The target was the Holliday junction branch migration complex subunit RuvA from Phytoplasma.

Target sequence: MYYYIKGKIVEINKNSVIVDNHGIGYHIHFCNPYLFHIEQEVKLFLYYYIKDNIRDLYGFTEMKFLAFFKKLISIPGIGPKSAIVITNTEFFQETQTAIEQNNIAYLMKFPGIGKKTAQQIIFHLQNNLVTPKTQANTFVLNPKQTDVKDALMNLGFNAKQVENIIYKIDSNQSLELMIKEALKLLINK

Starting minibinder sequence: SEILEFLVAVRLSNYYAMGDEDVSEDERRADARRILEQDPSFREAGERVLRAIRDGASSAELLRRIGEYSAAFNRLPGFPERIRAAQ

Predicted structure:
Amino acid sequence: MYYYIKGKIVEINKNSVIVDNHGIGYHIHFCNPYLFHIEQEVKLFLYYYIKDNIRDLYGFTEMKFLAFFKKLISIPGIGPKSAIVITNTEFFQETQTAIEQNNIAYLMKFPGIGKKTAQQIIFHLQNNLVTPKTQANTFVLNPKQTDVKDALMNLGFNAKQVENIIYKIDSNQSLELMIKEALKLLINK
Amino acid sequence: SEILEFLVAVRLSNYYAMGDEDVSEDERRADARRILEQDPSFREAGERVLRAIRDGASSAELLRRIGEYSAAFNRLPGFPERIRAAQ
């Protein structure tokens, strides 16, 4: 069983990448592979999906995404193609929030996810979410910056958009002024 | 307002990426306008956030209004509008 791969991106496709590791090219399914560039050195956590004649590798930049994907796949009616889309890193916090809040309509917007499956996602995951909102970004945020990030994500901005501007904001001001300044940066960029 | 339209469009882009759909910025803005026109209570939730920011509301009030907006957005029907009639 493959746990992770370290290597170089040598090909980027719509829904996958090829990672070269010491002369072997691994075909790895990935949500949003255009976040990479050719020649980029990466470490990807892997899930090796084996069913009937299918032998596919699925890749994730962090363990929390792999863990969430594994929980989704365990739910009847959810295959790896659906699970990888639901595990989209750009919407990870929003998906967690939707599960916490019983938002069936949000989950049904994913391709191939009907009402019954959305209900099963909520039932299986609601009290077992992989990542609290405070985990797994590459930045050290103080408590006020974390509160600002959470507020901006509740407004619809993804973690990447917030992380791009959060360090430009003076943390010595009130939370409401920090949010106002952040919105100006996000709107005018 | 144009600011609220922008916020809704940003959030809609998340859904279009989930569906692997190639939707232009103009189309996202048009969809945002349509949603805001079709749901006055959702529009009002968004306008309360903008007023809280403009008027310098306390941190607690601003976060509460943002939470209400987020919950209102999450209650919008997905692609079938039939779900909204039950609310």

All structures and binding changes described here were predicted computationally, not observed experimentally.

## Trial 1: D39S and I53L

Relative to the starting design, D39S and I53L were predicted to yield a better binder. Like the isoleucine it replaced, L53 in binder helix 3 lay against target K180, but its backbone now also hydrogen-bonded to that residue. Loop position 39 made no persistent target contact in either form, and binder M18 lost its contact with target Y106. Leucine may have seated helix 3 more favorably, although the substitutions were not tested separately. Both were carried forward as the running best.

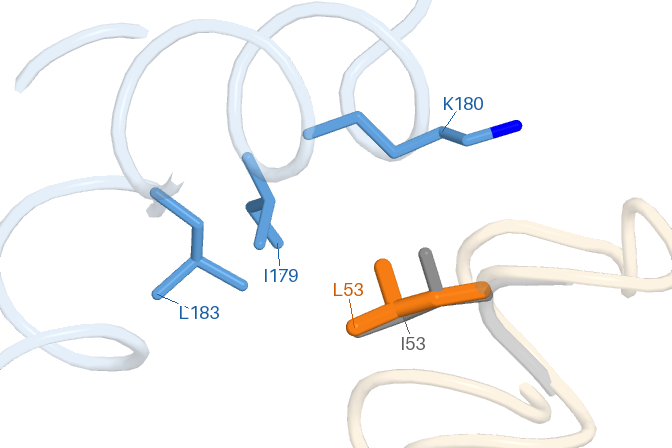
I53L near target I179, K180 and L183, with the old binder superposed on the new pose (old side chain gray, new side chain orange, target residues blue). Only one of the repeated predictions is pictured each time, with dashes for its possible hydrogen bonds; the description keeps to bonds found in a majority of the models.

## Trial 2: D20T, D22W and L53Y

Carrying D20T, D22W and L53Y, the modelled complex appeared less stable than the running best. In a binder loop, T20 gave up the aspartate's hydrogen bond to target N15, while W22 gained packing against target C31, N32 and Y34 and a hydrogen bond to the C31 backbone. Binder Y53 touched target K180 and L183 but lacked the backbone hydrogen bond, and binder L63 parted from target L175. These losses may have outweighed the new contacts around the loop, which included a salt bridge from binder E21 to target K14.

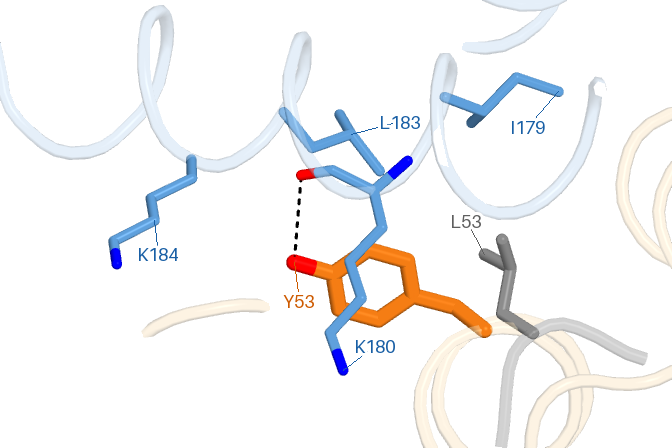
L53Y beside target I179, K180, L183 and K184.

## Trial 3: R34W, R51A and S70A

The R34W/R51A/S70A variant showed improved predicted binding. Binder positions 34 (helix 2) and 51 (helix 3) had no lasting target contact before or after, and alanine at position 70 (helix 4) rested on target N154 as serine had. The contacts therefore did not explain the gain. Alanine favors helices more than serine does and might have steadied helix 4, but its effect was not isolated. All three substitutions were retained.

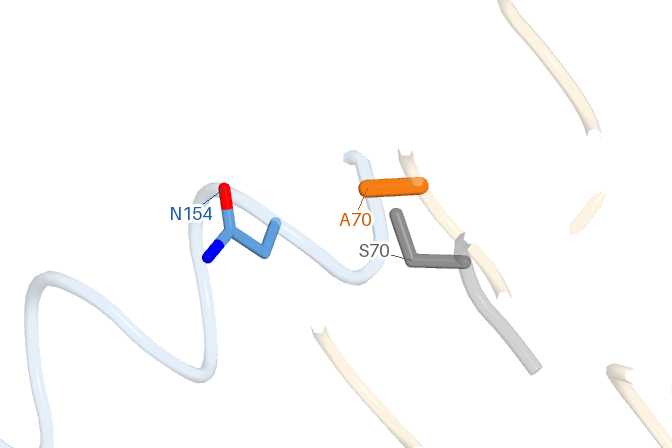
S70A next to target N154.

## Trial 4: V49W and I66E

Compared with the running best, V49W and I66E were predicted to make a far poorer binder, which could not be placed reliably on the target. Previously, I66 in binder helix 4 had nestled against target A151, N154 and L155, while V49 in helix 3 grazed target L155. Burying a carboxylate on this largely nonpolar patch would probably be costly, and tryptophan may have crowded it. Either substitution could have been responsible.

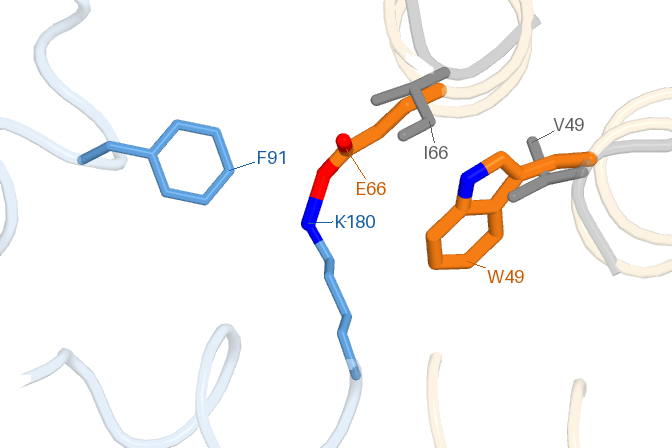
I66E and V49W, with target F91 and K180.

## Trial 5: Y15E and L76W

With Y15E and L76W, the computed complex appeared about as stable as the running best. Glutamate in binder helix 1 lost the tyrosine's packing against target K109, and loop position 76 remained unengaged. The binder shifted, and its N14 gained a hydrogen bond to target Q161. The tyrosine contact thus seemed either dispensable or compensated for. Neither substitution was kept.

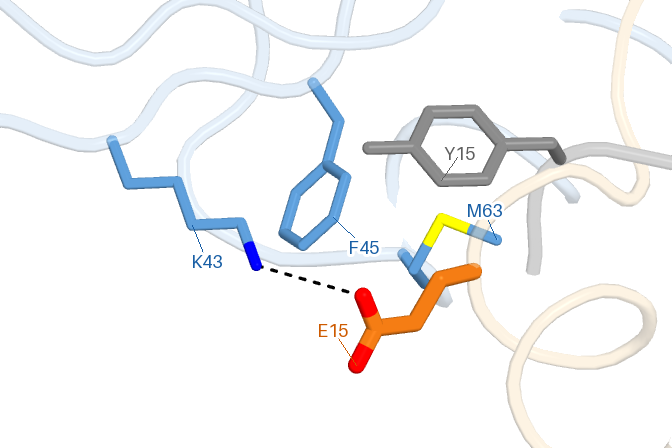
Y15E, with target K43, F45 and M63.

## Trial 6: F73A

The F73A variant was predicted to show improved binding. F73 in binder helix 4 had only brushed target K109, and alanine made no persistent target contact. The binder repositioned, with its N14 forming a hydrogen bond to target Q161. Removing the bulky ring may have let it settle more favorably, although the same bond had appeared in trial 5 without a net gain. F73A joined the running best.

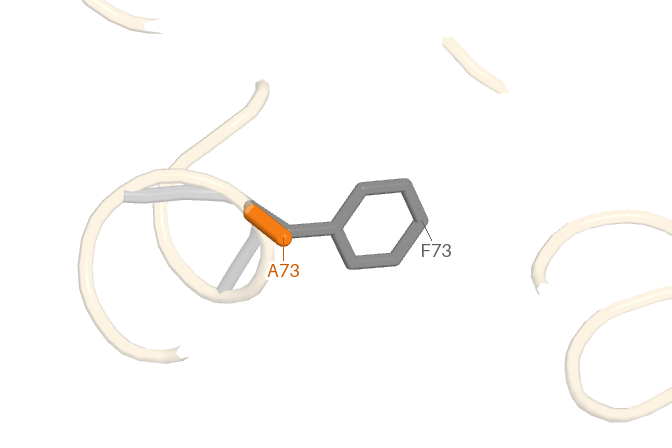
F73A, with no target residue near enough to be drawn.

## Trial 7: R11K, L63H and N74R

Together, R11K, L63H and N74R gave a much poorer predicted binder than the running best. R11 in binder helix 1 had hydrogen-bonded to the backbone of target N154 and lain against G156, whereas lysine, in a shifted pose, only skimmed G156. In helix 4, H63 kept the contact with target L175 and added D147, while position 74 stayed out of contact. Loss of arginine's longer reach to the backbone was a plausible cause, but the more polar residue at 63 may also have contributed.

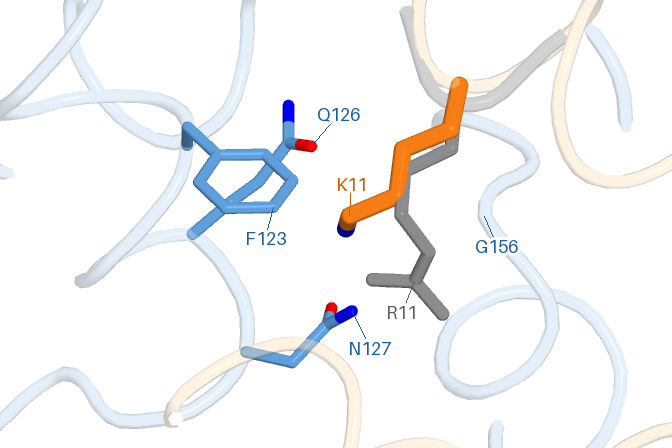
R11K, with target F123, Q126, N127 and G156.

## Trial 8: L7I and Y69A

Carrying L7I and Y69A, the modelled complex appeared far less stable than the running best, and its geometry was uncertain. Binder L7 (helix 1) had contacted target F157, and binder Y69 (helix 4) had covered target L155. Isoleucine branches closer to the backbone than leucine, and alanine lacks the aromatic ring, so hydrophobic packing may have suffered at both positions.

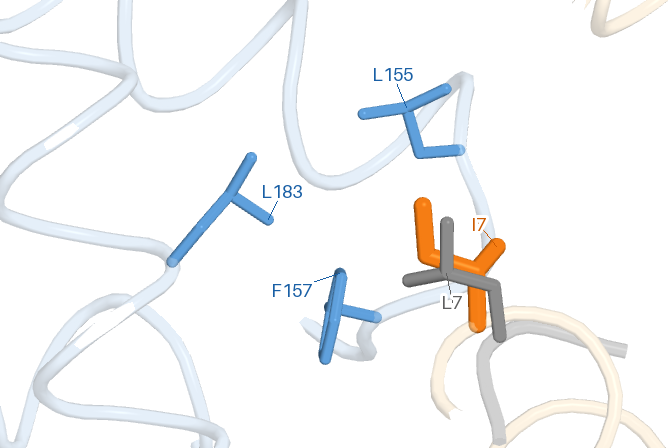
L7I near target L155, F157 and L183.

## Trial 9: L63Q, R65L and A70I

The L63Q/R65L/A70I variant showed greatly reduced predicted binding, with no dependable binding orientation. All three positions lay in binder helix 4, where L63 had met target L175, A70 had met target N154, and R65 had no regular target partner. Polar glutamine may have matched the target leucine poorly, or isoleucine may have been too bulky at position 70. The trial could not distinguish these explanations.

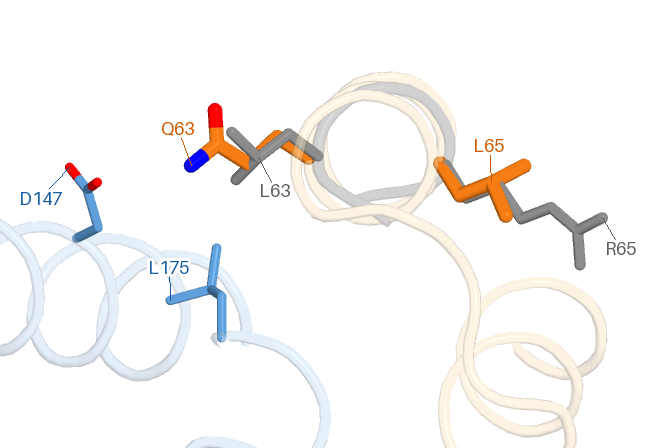
L63Q and R65L, with target D147 and L175.

## Trial 10: F6Y, R11K and A57I

Relative to the running best, F6Y, R11K and A57I were expected to produce a poorer binder. In a shifted pose, Y6 in binder helix 1 preserved the packing against target F157 and I187 and added a hydrogen bond to the L186 backbone. Loop position 57 still made only glancing contact with target E176. Binder K11 lay against target F123 and G156 but again lacked the bond to the N154 backbone. This loss, shared with trial 7, suggested a preference for arginine, although R11K was never tested alone.

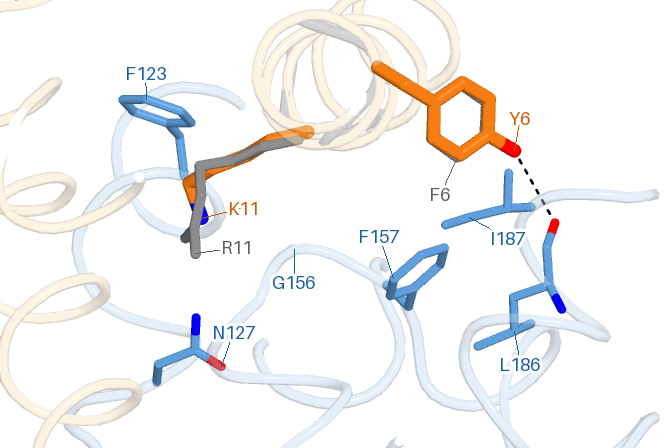
F6Y and R11K, with target F123, G156, F157, L186 and I187.

## Trial 11: A70G

With A70G, the complex was predicted to be about as stable as the running best. Glycine scarcely reached target N154, on which alanine had rested, and as the pose moved, binder I66 exchanged its contact with target N154 for one with I179. The alanine methyl group therefore seemed inessential. The running best kept A70.

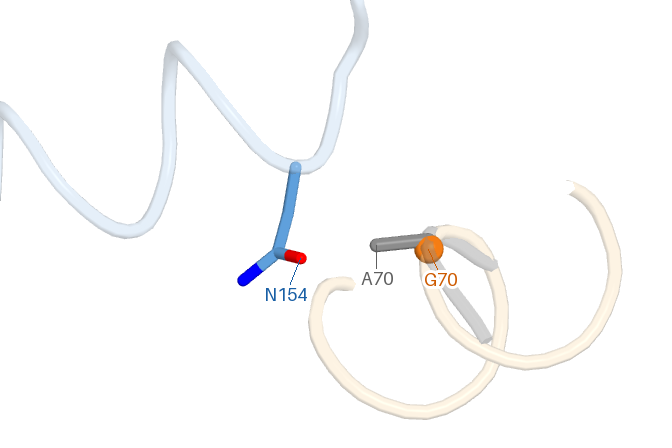
A70G beside target N154.

## Trial 12: Y69L

The Y69L variant showed sharply reduced computed binding. Leucine made only marginal contact with target L155, which the tyrosine had covered. The binder shifted, and its N14 lost hydrogen bonds to target Q161 and the G156 backbone, along with packing against N158. This single substitution indicated that hydrophobicity alone was insufficient at position 69. The ring's size and shape probably helped hold the binder in register with the target.

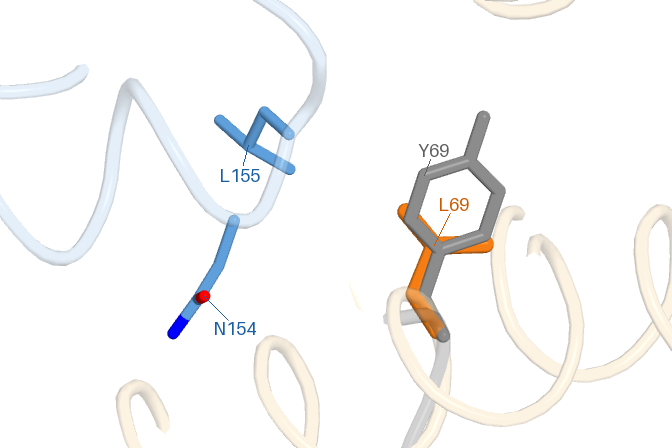
Y69L near target N154 and L155.

## Trial 13: Y15M

Y15M was predicted to give a binder roughly equivalent to the running best and was not adopted. By this stage, Y15 in binder helix 1 no longer made a persistent target contact, and neither did methionine, despite a shift in pose. As in trial 5, the position appeared tolerant of substitution.

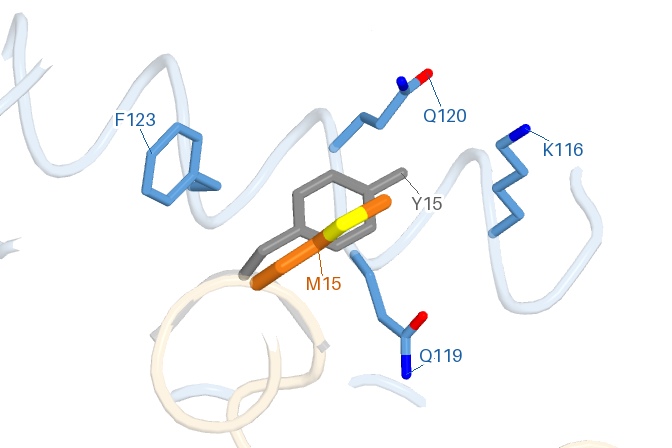
Y15M, with target K116, Q119, Q120 and F123.

## Trial 14: R75Y

Carrying R75Y, the modelled complex appeared similar in stability to the running best. The pose moved, but neither residue at this helix 4 position engaged the target consistently, which probably explained why exchanging a charge for an aromatic ring mattered little. Binder R75 was retained.

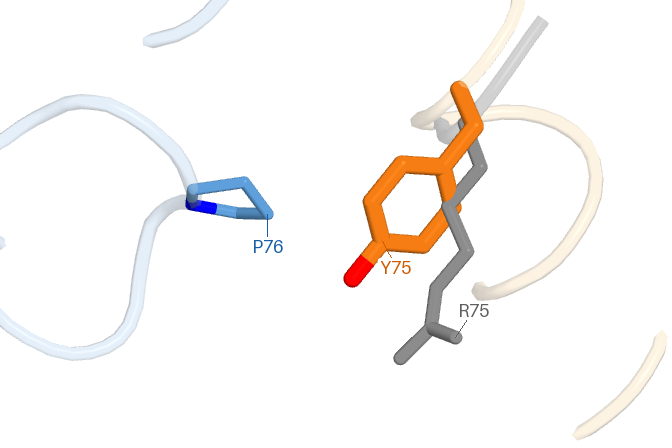
R75Y, with target P76.

## Trial 15: L53A, I66V and R75K

The L53A/I66V/R75K variant showed much weaker predicted binding, in a shifted pose. Binder L53 had by now packed against both target K180 and L183. Alanine left only a faint contact with K180, and the backbone hydrogen bond disappeared. Binder V66 still reached target A151, N154 and L155, though with a smaller side chain, and position 75 remained unengaged. Reduced hydrophobic bulk at 53, 66 or both was the likeliest explanation.

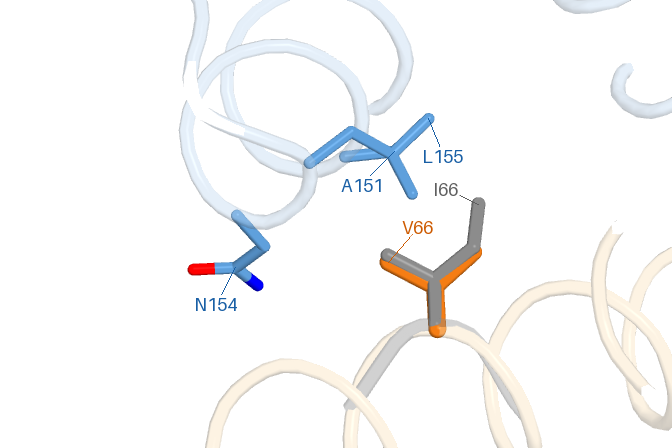
I66V beside target A151, N154 and L155.

## Trial 16: N14S

Relative to the running best, N14S made a poorer predicted binder. N14 in binder helix 1 had hydrogen-bonded to target N158, Q161 and the G156 backbone, and had also packed against N158. Serine maintained none of these contacts, and the binder adopted a different pose. Its short hydroxyl side chain presumably could not replace an amide able to donate and accept hydrogen bonds across this target loop.

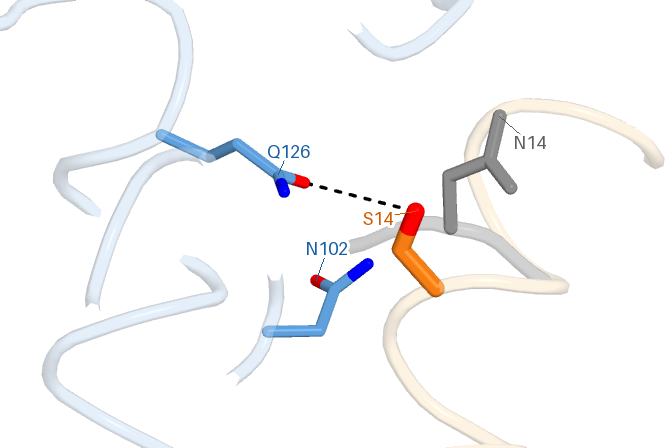
N14S, with target N102 and Q126.

## Trial 17: S59R, L62F and R75V

With S59R, L62F and R75V, all in binder helix 4, the computed complex appeared less stable than the running best. S59 had touched target L175 and hydrogen-bonded to the E176 backbone, and arginine traded both contacts for a salt bridge with target D147. F62 kept the leucine's contacts with target E176 and I179 and added L175, while position 75 still had no steady partner. The pose shifted, suggesting that the larger side chains at 59 and 62 disturbed a close fit, though their effects were not separated.

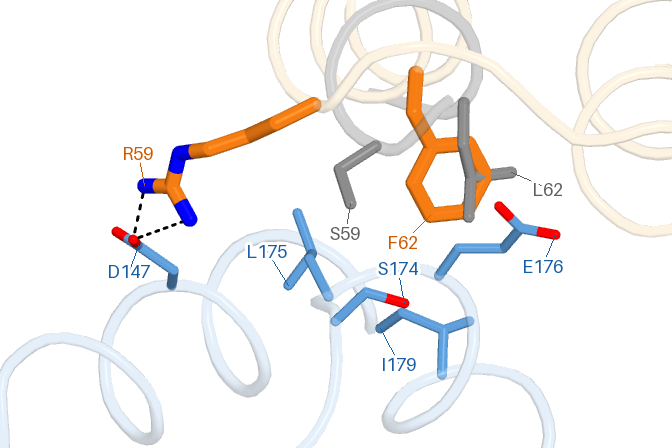
L62F and S59R, with target D147, S174, L175, E176 and I179.

## Overall best design

The best design was that of trial 6, carrying R34W, D39S, R51A, I53L, S70A and F73A. It was predicted to bind far better than the starting design, and its interface was modelled with confidence.

Final sequence: SEILEFLVAVRLSNYYAMGDEDVSEDERRADARWILEQSPSFREAGERVLAALRDGASSAELLRRIGEYAAAANRLPGFPERIRAAQ

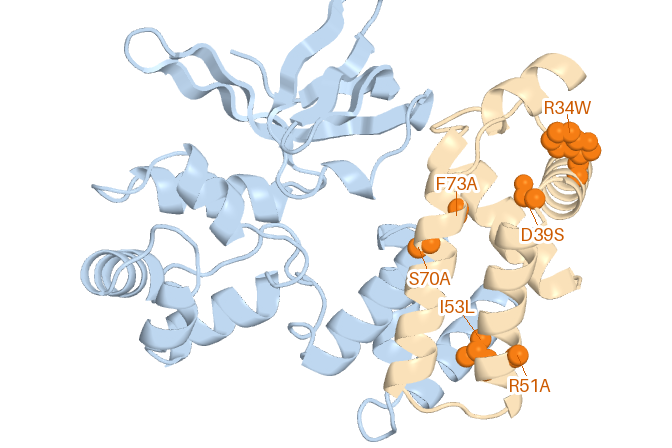
The whole final complex, with the target pale blue, the binder pale orange and side chains differing from the start as orange spheres.

## What the predictions favored

The predictions favored hydrophobic coverage of target L155 and F157 and of the helix spanning L175 to I187. Binder F6, L7 and V10 gathered around target F157, I66 and Y69 covered target L155, and L53, L62 and L63 lined the target helix. The clearest preference was for tyrosine over leucine at 69. Combined substitutions suggested medium-sized aliphatic residues at 53, 62, 63 and 66.

The favored polar residues reached the target backbone: asparagine at binder position 14 and, on less direct evidence, arginine at 11 and serine at 59. Alanine or glycine suited position 70, alanine was preferred to phenylalanine at 73, and positions 15 and 75 tolerated change.

The predictions argued against shortening binder N14 or removing the ring of Y69 and, more tentatively, against placing charged, polar or undersized residues in the hydrophobic patch. Added contacts did not improve predicted binding in variants that also gave up the interface's backbone hydrogen bonds.